Nanobody mutations against an Activator of Hsp90 ATPase 1 family protein

The nanobody covers a surface built from helix, strands and loops on its target, an Activator of Hsp90 ATPase 1 family protein. All structures and outcomes here are model predictions, untested by experiment.

Target sequence: MNVTSEAKAADLGREIVLVRDIDAPRDVVFSLWTEPKHLLHWWGPHNCSAPSVSVDLREGGAWRHCILGPDGKEYWSRGTYLEISPPERLVFTFAWENEDGKPGHEMHVTIELEERGEGTHLLFRKRELPSDVEFKLQSGGWAEALEKVVAYAEAQAKGRNR

Starting nanobody: EVQLQESGGGLVQAGGSLRLSCAASGSISSSHYMGWYRQAPGKQREVVAVITGSGKPLYVDSVKGRFTISRDNAKNTVYLQMNSLKPEDTAVYYCNVGLVNILPGREWGKGTLVTVSS

Backbone model:
């Protein structure tokens, strides 16, 4: 048993990996991650809405989005764009805000879009999850959010052909 | 607004058991988890276990097999059964409520001390 190799991978932090095939071209999918009008429609898991988003889409630019939960509470997240390579790749930092508005534990998100016929193969990665519990819960939350991304992207592509 | 009241802490010998309870006032929906964090002296507060609105329990590796989290929705109460306690489990245990994909949540109890002696 190679304990050293497995321990080294665990020490690099926990990583969420999600994959979706989307019946929409990459430029449509990419726009959902970068344009405020689209982010307002899908950001957050099921049963949540996004009442506020903010995007400064440049390397080093800030983003800050709100999830409004069914409990009536606001959950803010924010980060910085590290790489913007339309229509195929977006890399940004991610932290949940503490109650005092300061960022908590920093994570990294990578979105990769590969052309697959007329559609898109999306790879979502989020690294540095701070615990097994956070890893499992955020995996579920992002899976729900990506369901929204798929549905919205496909609707946007259909409306664009009109 | 949710208010949280913990109980069940105390002093116990290693190998022993304790059951923590946290009663919540106010509405808690299926979109919330309820859970337990702990803070040992000189350490950061860390998640121990959560239970989702659908009833799925989640544990950190250090407590798997020893701790059981459960939820009574009729009583708006979460429980942590702690068995096979070790001295390293000594901490203030905090009840926490939050939205499923966001940790830690915004609602905290005052904490209950658990001391495990050798």
């Amino acid at each position: 048993m190679n304990v050293t190799s497995e321990a080294k991978a665990a020490d690099l932090g926990r990583e969420i990996v999600l994959v979706r095939d989307i019946d929409a071209p990459r430029d449509v999918v990419f726009s959902l991650w970068t344009e405020p009008k689209h982010l307002l429609h899908w950001w957050g898991p099921h049963n949540c809405s996004a009442p506020s988003v903010s995007v400064d889409l440049r390397e080093g630019g800030a983003w800050r989005h709100c999830i409004l939960g069914p409990d009536g509470k606001e959950y803010w997240s924010r980060g910085t764009y590290l790489e913007i390579s339309p229509p195929e790749r977006l890399v940004f930092t991610f932290a949940w805000e503490n109650e005092d508005g300061k960022p908590g534990h920093e994570m990294h998100v990578t979105i990769e879009l590969e052309e697959r016929g007329e559609g898109t193969h999306l790879l979502f990665r989020k690294r540095e999850l701070p615990s097994d519990v956070e890893f499992k819960l955020q995996s579920g939350g992002w899976a729900e959010a990506l369901e929204k991304v798929v549905a919205y992207a496909e609707a946007q592509a259909k409306g664009r052909n009109r | 607004e949710v208010q949280l009241q913990e109980s069940g802490g105390g002093l116990v010998q290693a190998g022993g058991s304790l059951r923590l309870s946290c009663a919540a006032s106010g509405s808690i929906s299926s979109s919330h988890y309820m859970g337990w964090y702990r803070q040992a002296p000189g350490k950061q507060r860390e998640v121990v276990a959560v239970i989702t609105g659908s009833g799925k329990p989640l544990y950190v590796d250090s407590v798997k097999g020893r701790f059981t989290i459960s939820r009574d929705n009729a009583k708006n109460t979460v429980y942590l059964q702690m068995n096979s306690l070790k001295p390293e489990d000594t901490a203030v245990y905090y009840c926490n409520v939050g939205l499923v994909n966001i940790l830690p949540g915004r609602e905290w109890g005052k904490g209950t001390l658990v001391t495990v002696s050798s």

Numbering is sequential along each chain, with no antibody scheme. Mutations are always in the nanobody, and each candidate is made from and compared with the best design so far.

1. What does Arg106 to Lys in CDR3 do? Result: Predicted affinity is higher, and this becomes the best design so far. Both side chains lie against the target's Tyr75 and hydrogen-bond to its Glu74 backbone, but lysine trades contact with target Glu99 for Lys73. Its slimmer tip may fit this strand better while keeping the positive charge.

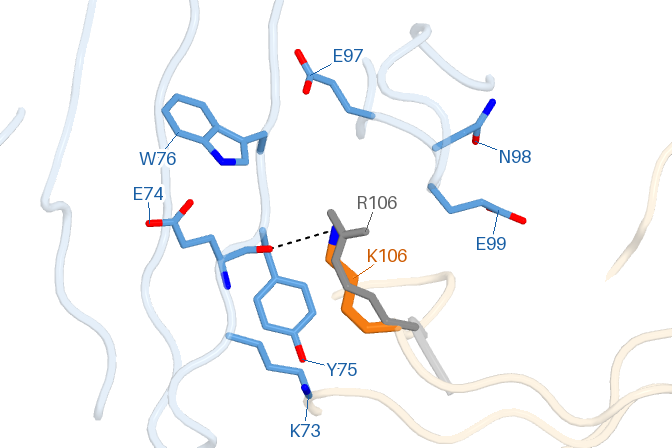
Arg106 to Lys near target Lys73, Glu74 and Tyr75, with the old side chain gray, the new one orange and target residues blue. Throughout, dashed lines are the polar contacts of just the one model drawn; the text counts only contacts that most of the models share.

2. How does Leu103 to Phe in CDR3 fare? Result: Predicted binding is essentially unchanged, so leucine stays. The ring keeps the target helix's Glu134 and Leu137 but loses Val133. Nanobody Tyr33 gains target Leu137 and nanobody Asn101 gains target Pro45, perhaps offsetting that loss.

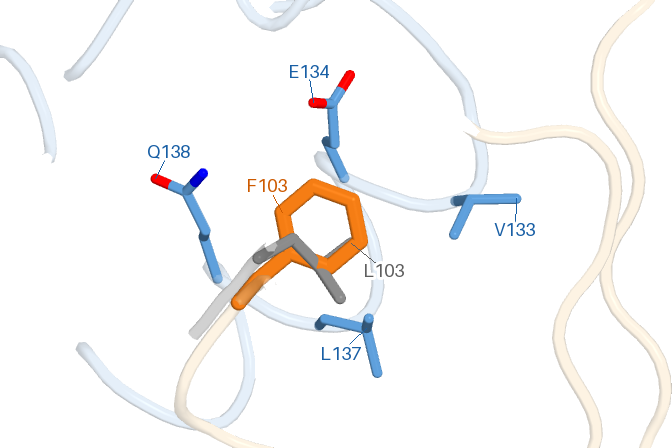
Leu103 to Phe beside target Val133, Glu134 and Leu137.

3. What follows from Asn101 to Leu, Ile102 to Trp, Lys106 to Met and Glu107 to Gln, all in CDR3? Result: The modelled interface deteriorates sharply, and the set is dropped. No reliable binding arrangement emerges, so new contacts cannot be read. Neutral glutamine cannot keep Glu107's salt bridge to target Lys73, and tryptophan may crowd the target's Ile67, Tyr75 and Trp96, where isoleucine sat.

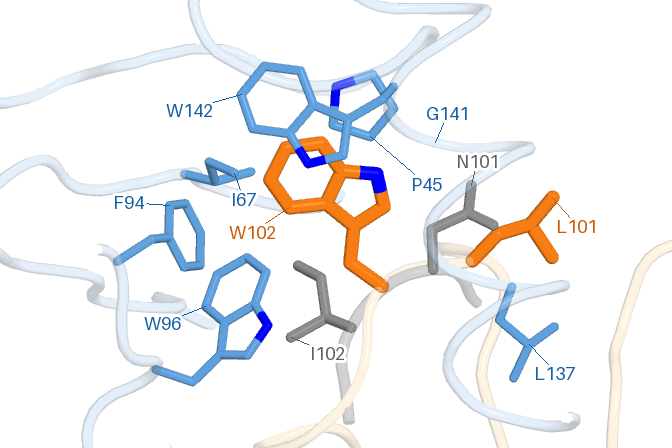
Ile102 to Trp and Asn101 to Leu near target Ile67, Trp96 and Gly141.

4. What about Val100 to Ile, Ile102 to Arg, Leu103 to Met and Glu107 to Asp in CDR3? Result: Predicted binding is much weaker, and none is kept. Ile100 settles against target Leu137, while Met103 and Asp107 retain their predecessors' partners. Arg102 hydrogen-bonds to the target's Glu97 backbone but loses Ile67. The nanobody shifts, breaking its Lys64 salt bridge to target Asp132. A charge in the hydrophobic patch is one plausible cause.

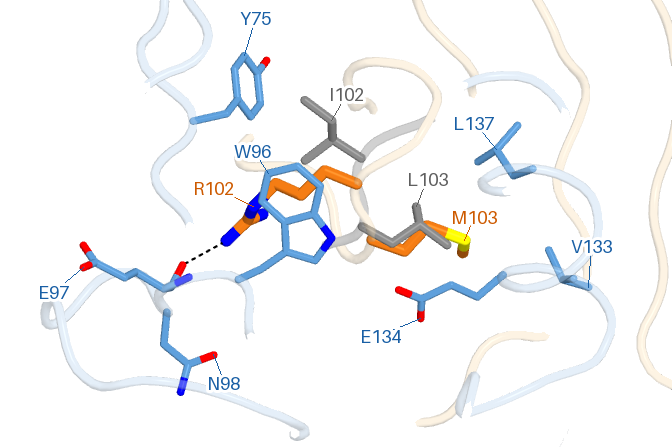
Leu103 to Met and Ile102 to Arg near target Tyr75, Trp96, Glu97 and Leu137.

5. How does CDR3 take Leu99 to Asn, Val100 to Pro, Asn101 to Phe and Ile102 to Val? Result: Predicted affinity is far lower, and the set is discarded. Phe101 spreads across the target's Pro45, Ile67, Gly141 and Trp142, while Pro100 only brushes the helix. Polar Asn99 gives up leucine's close fit against target Gly69, Pro70 and Tyr75, and the smaller Val102 loses Ile67. These losses may outweigh the ring's new contacts.

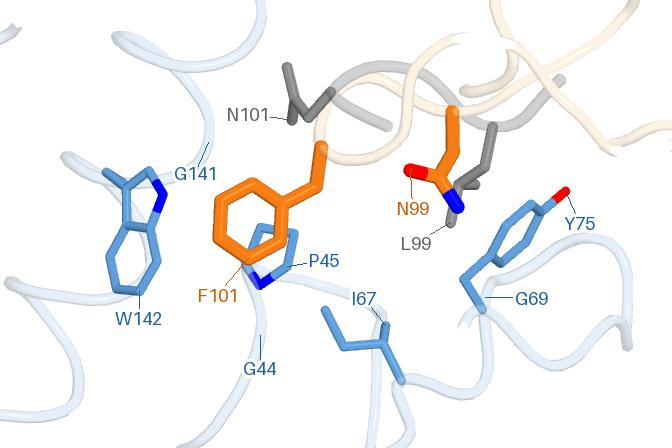
Asn101 to Phe and Leu99 to Asn near target Pro45, Ile67, Tyr75 and Trp142.

6. What does Asn101 to Gly in CDR3 do alone? Result: It is expected to hurt, so asparagine stays. Contact with target Gly141 gives way to a backbone hydrogen bond with target Leu137. Nanobody Tyr33 also reaches Leu137, but nanobody Leu103 loses target Val133. Glycine may loosen this version of the loop.

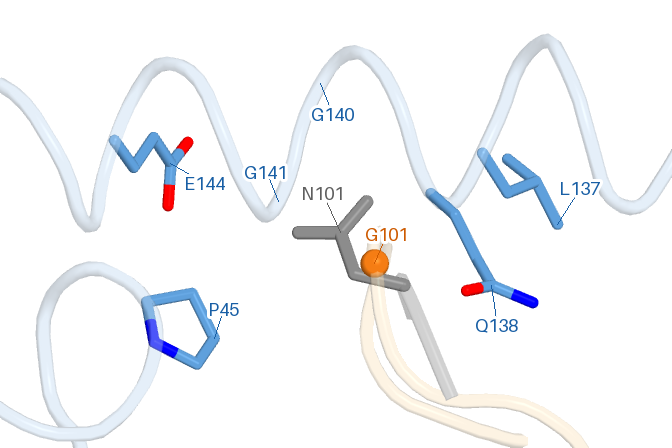
Asn101 to Gly beside target Leu137 and Gly141.

7. What happens with Leu58 to Tyr and Tyr59 to Phe in CDR2, plus Leu99 to Ile and Lys106 to Arg in CDR3? Result: The modelled interface deteriorates greatly, and all are dropped. Tyr58 keeps target Lys136 but loses hydrophobic Val133 and Leu137. Ile99 trades target Gly69 and Tyr75 for Asp71, while positions 59 and 106 keep their partners. Poorer helix coverage may contribute, as may undoing candidate 1.

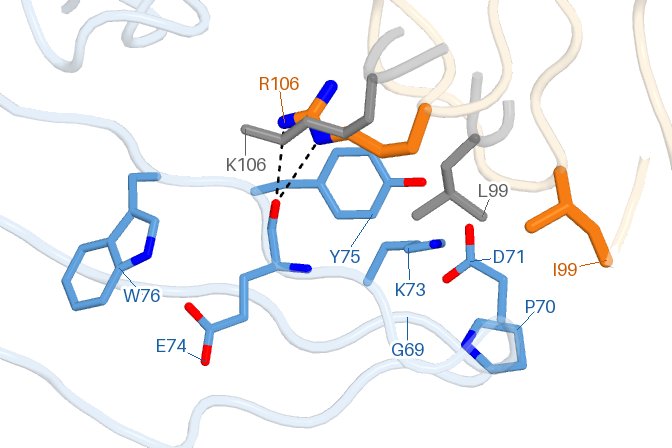
Lys106 to Arg and Leu99 to Ile near target Pro70, Asp71, Lys73 and Tyr75.

8. How does Ser31 to Glu in CDR1 fare with Leu58 to Phe in CDR2, and Asn101 to Met and Leu103 to Ile in CDR3? Result: Predicted binding is weaker, so none is kept. Glu31 finds no lasting partner, and Met101 only skims the helix. Phe58 loses target Leu137, Ile103 loses target Val133, and nanobody Ile102 leaves target Ile67. Hydrophobic contact thins in several places, which may explain the decline.

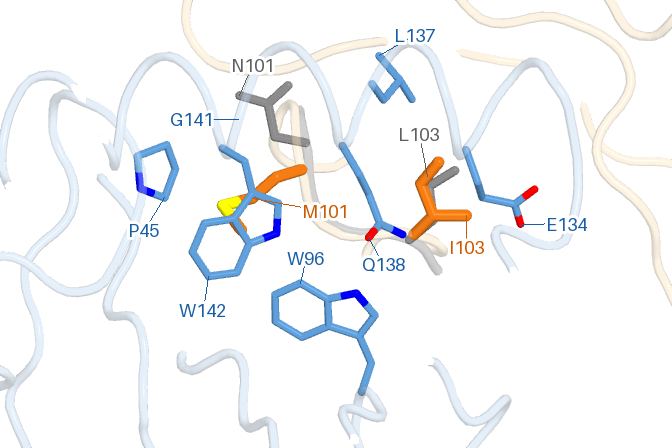
Asn101 to Met and Leu103 to Ile near target Glu134, Leu137 and Gly141.

9. What comes of Ser31 to Tyr in CDR1, with Ile102 to Met, Lys106 to Leu and Glu107 to Ile in CDR3? Result: Predicted affinity is lower, and the set is left behind. Tyr31 rests against target Asn47 and Pro70, but Met102 keeps only Trp96 of the hydrophobic patch. Leu106 and Ile107 lack polar tips, forfeiting the hydrogen bond to target Glu74 and the salt bridge to target Lys73. The tyrosine apparently cannot compensate.

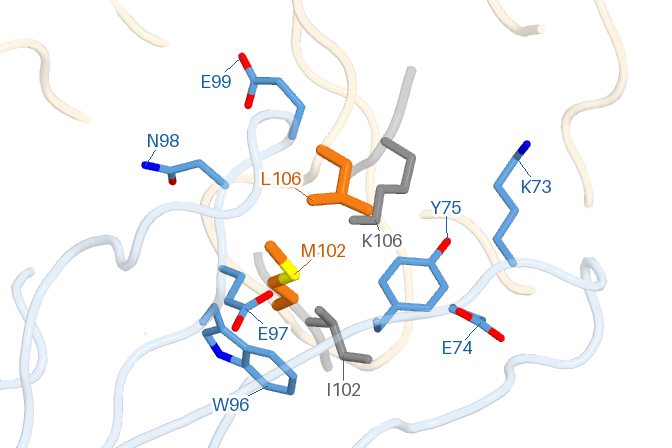
Ile102 to Met and Lys106 to Leu near target Glu74, Tyr75 and Trp96.

10. What about Gly53 to Ser in CDR2, with Leu99 to Ile, Ile102 to Leu and Leu103 to Phe in CDR3? Result: The modelled interface improves, and all are carried into the new best design so far. Position 53 still has no regular partner, Ile99 meets target Pro70 and Asp71, and Phe103 meets target Glu134 and Leu137. Leu102 keeps target Tyr75 while trading Ile67 and Trp96 for Pro45 and Cys48. Nanobody Asn101 gains a hydrogen bond to target Glu144, and nanobody Tyr33 replaces Leu58 against target Leu137. Reshaped hydrophobic side chains may seat the loop better, though no single mutation can take the credit.

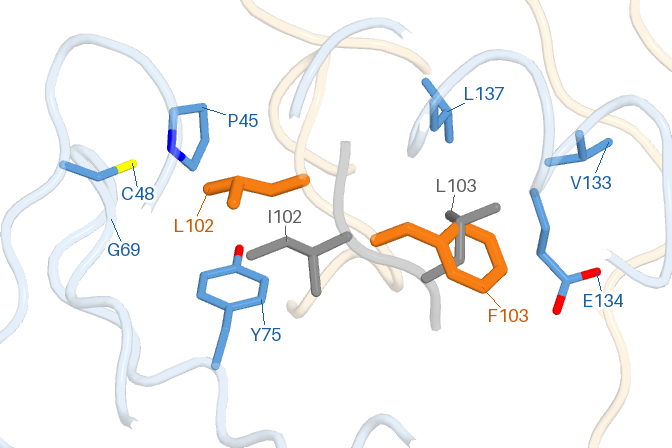
Ile102 to Leu and Leu103 to Phe near target Pro45, Cys48, Tyr75 and Leu137.

11. What follows from Tyr59 to Gly in CDR2, with Ile99 to Leu, Asn101 to Phe and Phe103 to Arg in CDR3? Result: Predicted binding is far weaker, and the set is rejected. The model cannot place the nanobody with confidence. Phenylalanine cannot make Asn101's hydrogen bond to target Glu144, and arginine puts a charge where a ring lay against target Leu137, but the cause remains uncertain.

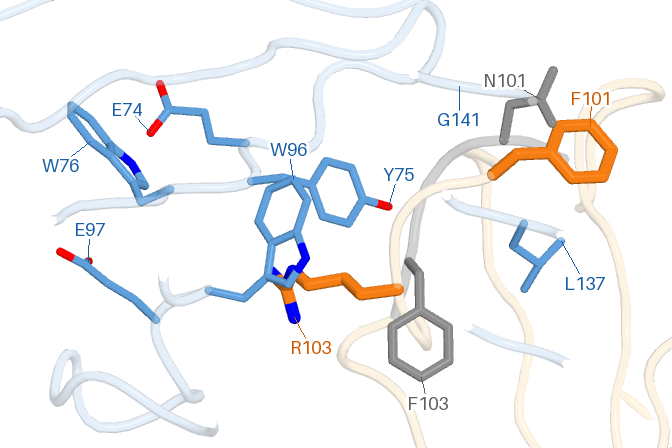
Phe103 to Arg and Asn101 to Phe near target Tyr75, Trp96, Leu137 and Gly141.

12. Does Val100 to Ile in CDR3 make a difference? Result: Predicted affinity is about the same, and valine stays. Valine has no consistent target contact here, and the longer isoleucine just grazes target Leu137, probably too lightly to matter.

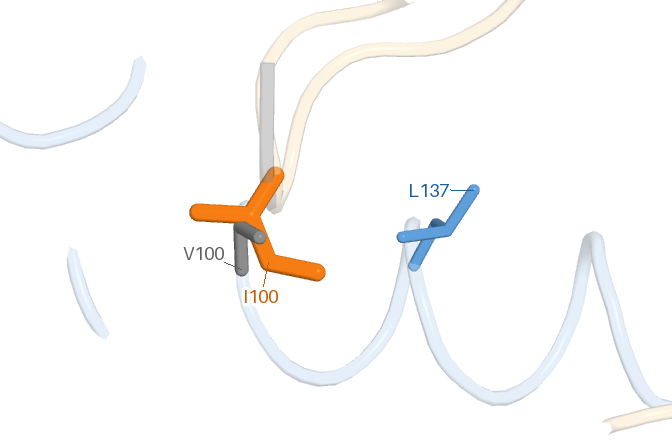
Val100 to Ile beside target Leu137.

13. How does Tyr33 to Leu in CDR1 fare with Asn101 to Leu, Leu102 to Phe and Lys106 to Tyr in CDR3? Result: The set is expected to hurt substantially and is dropped. Leu33 keeps target Leu137, while Phe102 trades target Pro45 and Cys48 for Trp96. Leu101 and Tyr106 find new neighbours but lose the hydrogen bonds to target Glu144 and Glu74. The nanobody moves, breaking salt bridges from its Arg45 and Asp61 to target Glu99 and Arg14. Added bulk seems a poor substitute for these polar links.

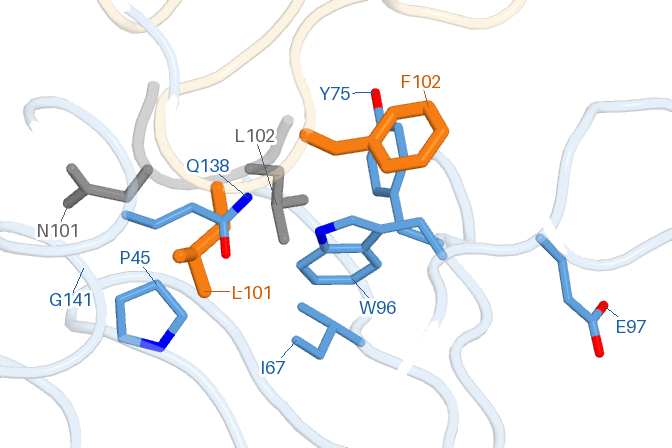
Asn101 to Leu and Leu102 to Phe near target Pro45, Tyr75 and Trp96, with the old binder laid onto the new pose.

14. What does Asn101 to Gly do in the present CDR3? Result: Predicted binding is stronger, making this the best design so far. Glycine gives up the hydrogen bond to target Glu144 and only brushes the surface. Nanobody Leu58 and Val100 now meet target Leu137, and Phe103 moves from Leu137 to target Trp96, although nanobody Arg45 loses its salt bridge and Leu102 leaves target Cys48. Glycine may let its neighbours settle. Since it is expected to hurt in candidate 6, its value seems to depend on the mutations from candidate 10.

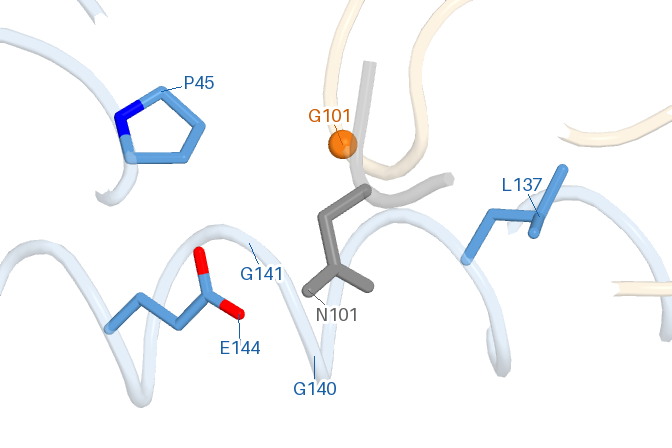
Asn101 to Gly near target Gly140, Gly141 and Glu144.

15. What about Pro104 to Leu in CDR3? Result: Predicted affinity is much lower, so proline stays. Both residues only skim target Tyr75 and Glu97. Nanobody Ile99 and Glu107 gain some contact, but Val100 loses target Leu137 and Phe103 loses target Trp96. Proline restricts the backbone, so it probably holds the loop in shape.

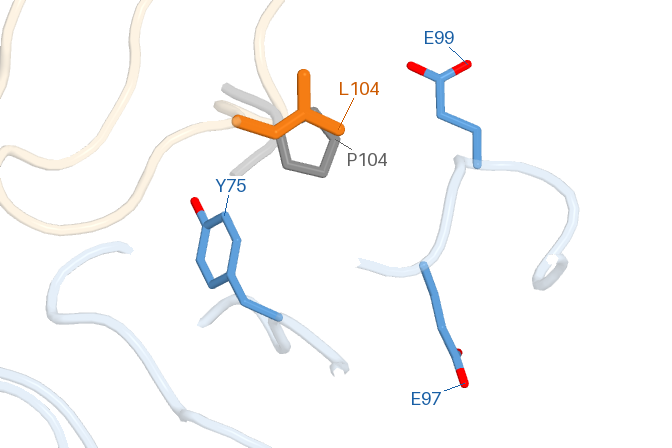
Pro104 to Leu near target Tyr75, Glu97 and Glu99.

16. How does Thr52 to Leu in CDR2 fare? Result: The modelled interface holds level, and threonine is retained. Either side chain merely grazes target Leu137, so the extra hydrophobic surface probably goes unused.

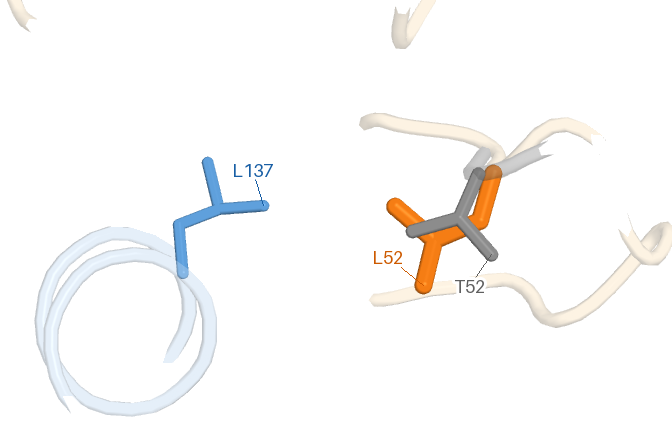
Thr52 to Leu beside target Leu137.

17. What does Leu58 to Val in CDR2 do? Result: Predicted binding is comparable, and leucine stays. Valine keeps target Lys136 and exchanges Leu137 for Asp132 and Val133, apparently an even trade along the helix.

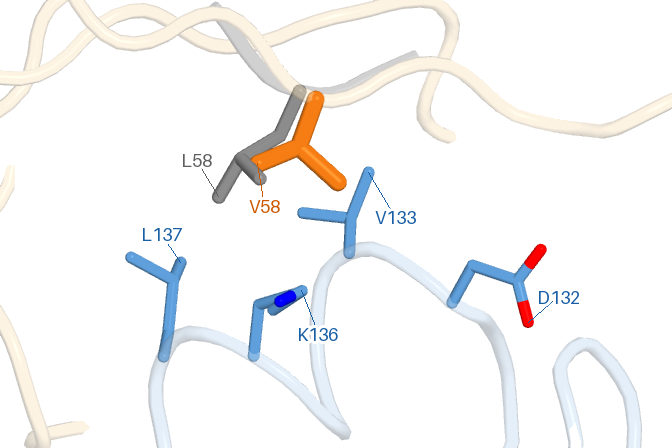
Leu58 to Val beside target Asp132, Val133, Lys136 and Leu137.

18. What comes of Ile99 to Leu, Val100 to Gly, Gly101 to Trp and Leu102 to Ile in CDR3? Result: The modelled interface deteriorates severely, and none is kept. Leu99 retains the same partners, but Gly100 nearly loses target Leu137. Trp101 covers target Pro45, Cys48, Ile67 and Gly141, while Ile102 keeps only target Tyr75 and nanobody Phe103 loses target Trp96. The large ring may displace its neighbours.

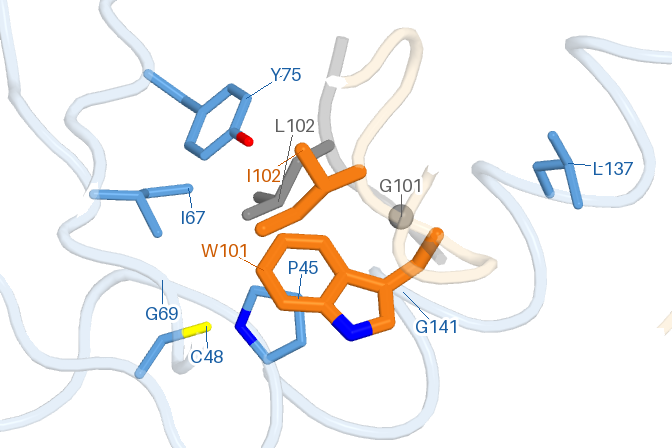
Gly101 to Trp and Leu102 to Ile near target Pro45, Ile67, Tyr75 and Gly141.

The best design overall is candidate 14, with a confidently modelled interface and much higher predicted affinity than the start. It carries Gly53 to Ser, Leu99 to Ile, Asn101 to Gly, Ile102 to Leu, Leu103 to Phe and Arg106 to Lys.

Final nanobody: EVQLQESGGGLVQAGGSLRLSCAASGSISSSHYMGWYRQAPGKQREVVAVITSSGKPLYVDSVKGRFTISRDNAKNTVYLQMNSLKPEDTAVYYCNVGIVGLFPGKEWGKGTLVTVSS

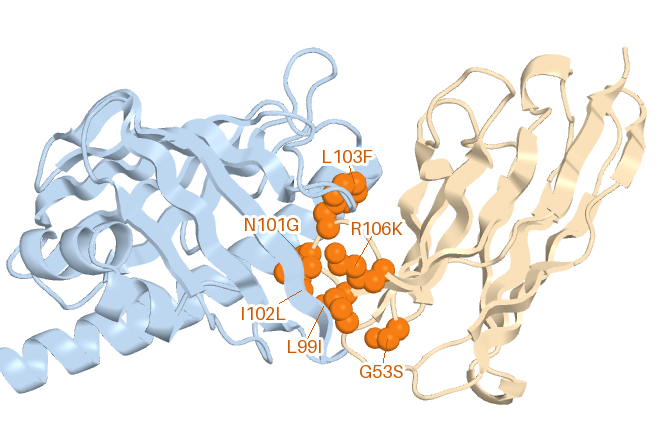
The final complex, with the target pale blue, the binder pale orange and side chains that differ from the start as orange spheres.

The predictions favor a hydrophobic CDR3 centre: Leu102 against the target's Pro45, Ile67, Tyr75 and Trp96, Phe103 against its Trp96 and Glu134, and Ile99 against its Pro70 and Asp71. They favor proline at nanobody position 104 and, with these neighbours in place, glycine at 101. Beside the target's strand they favor charged side chains, with Lys106 hydrogen-bonding to the target's Glu74 backbone and Glu107 pairing with its Lys73.

On the helix, nanobody Tyr33, Val47, Val50, Leu58 and Val100 cover target Val133 and Leu137, and nanobody Lys64 pairs with target Asp132. Leucine or valine serves equally at 58. The predictions disfavor replacing Pro104 with leucine. They also lean against large hydrophobic residues at 101, charges at 102 or 103, aromatic rings at 58 and uncharged residues at 106 or 107, although these appear only alongside other mutations.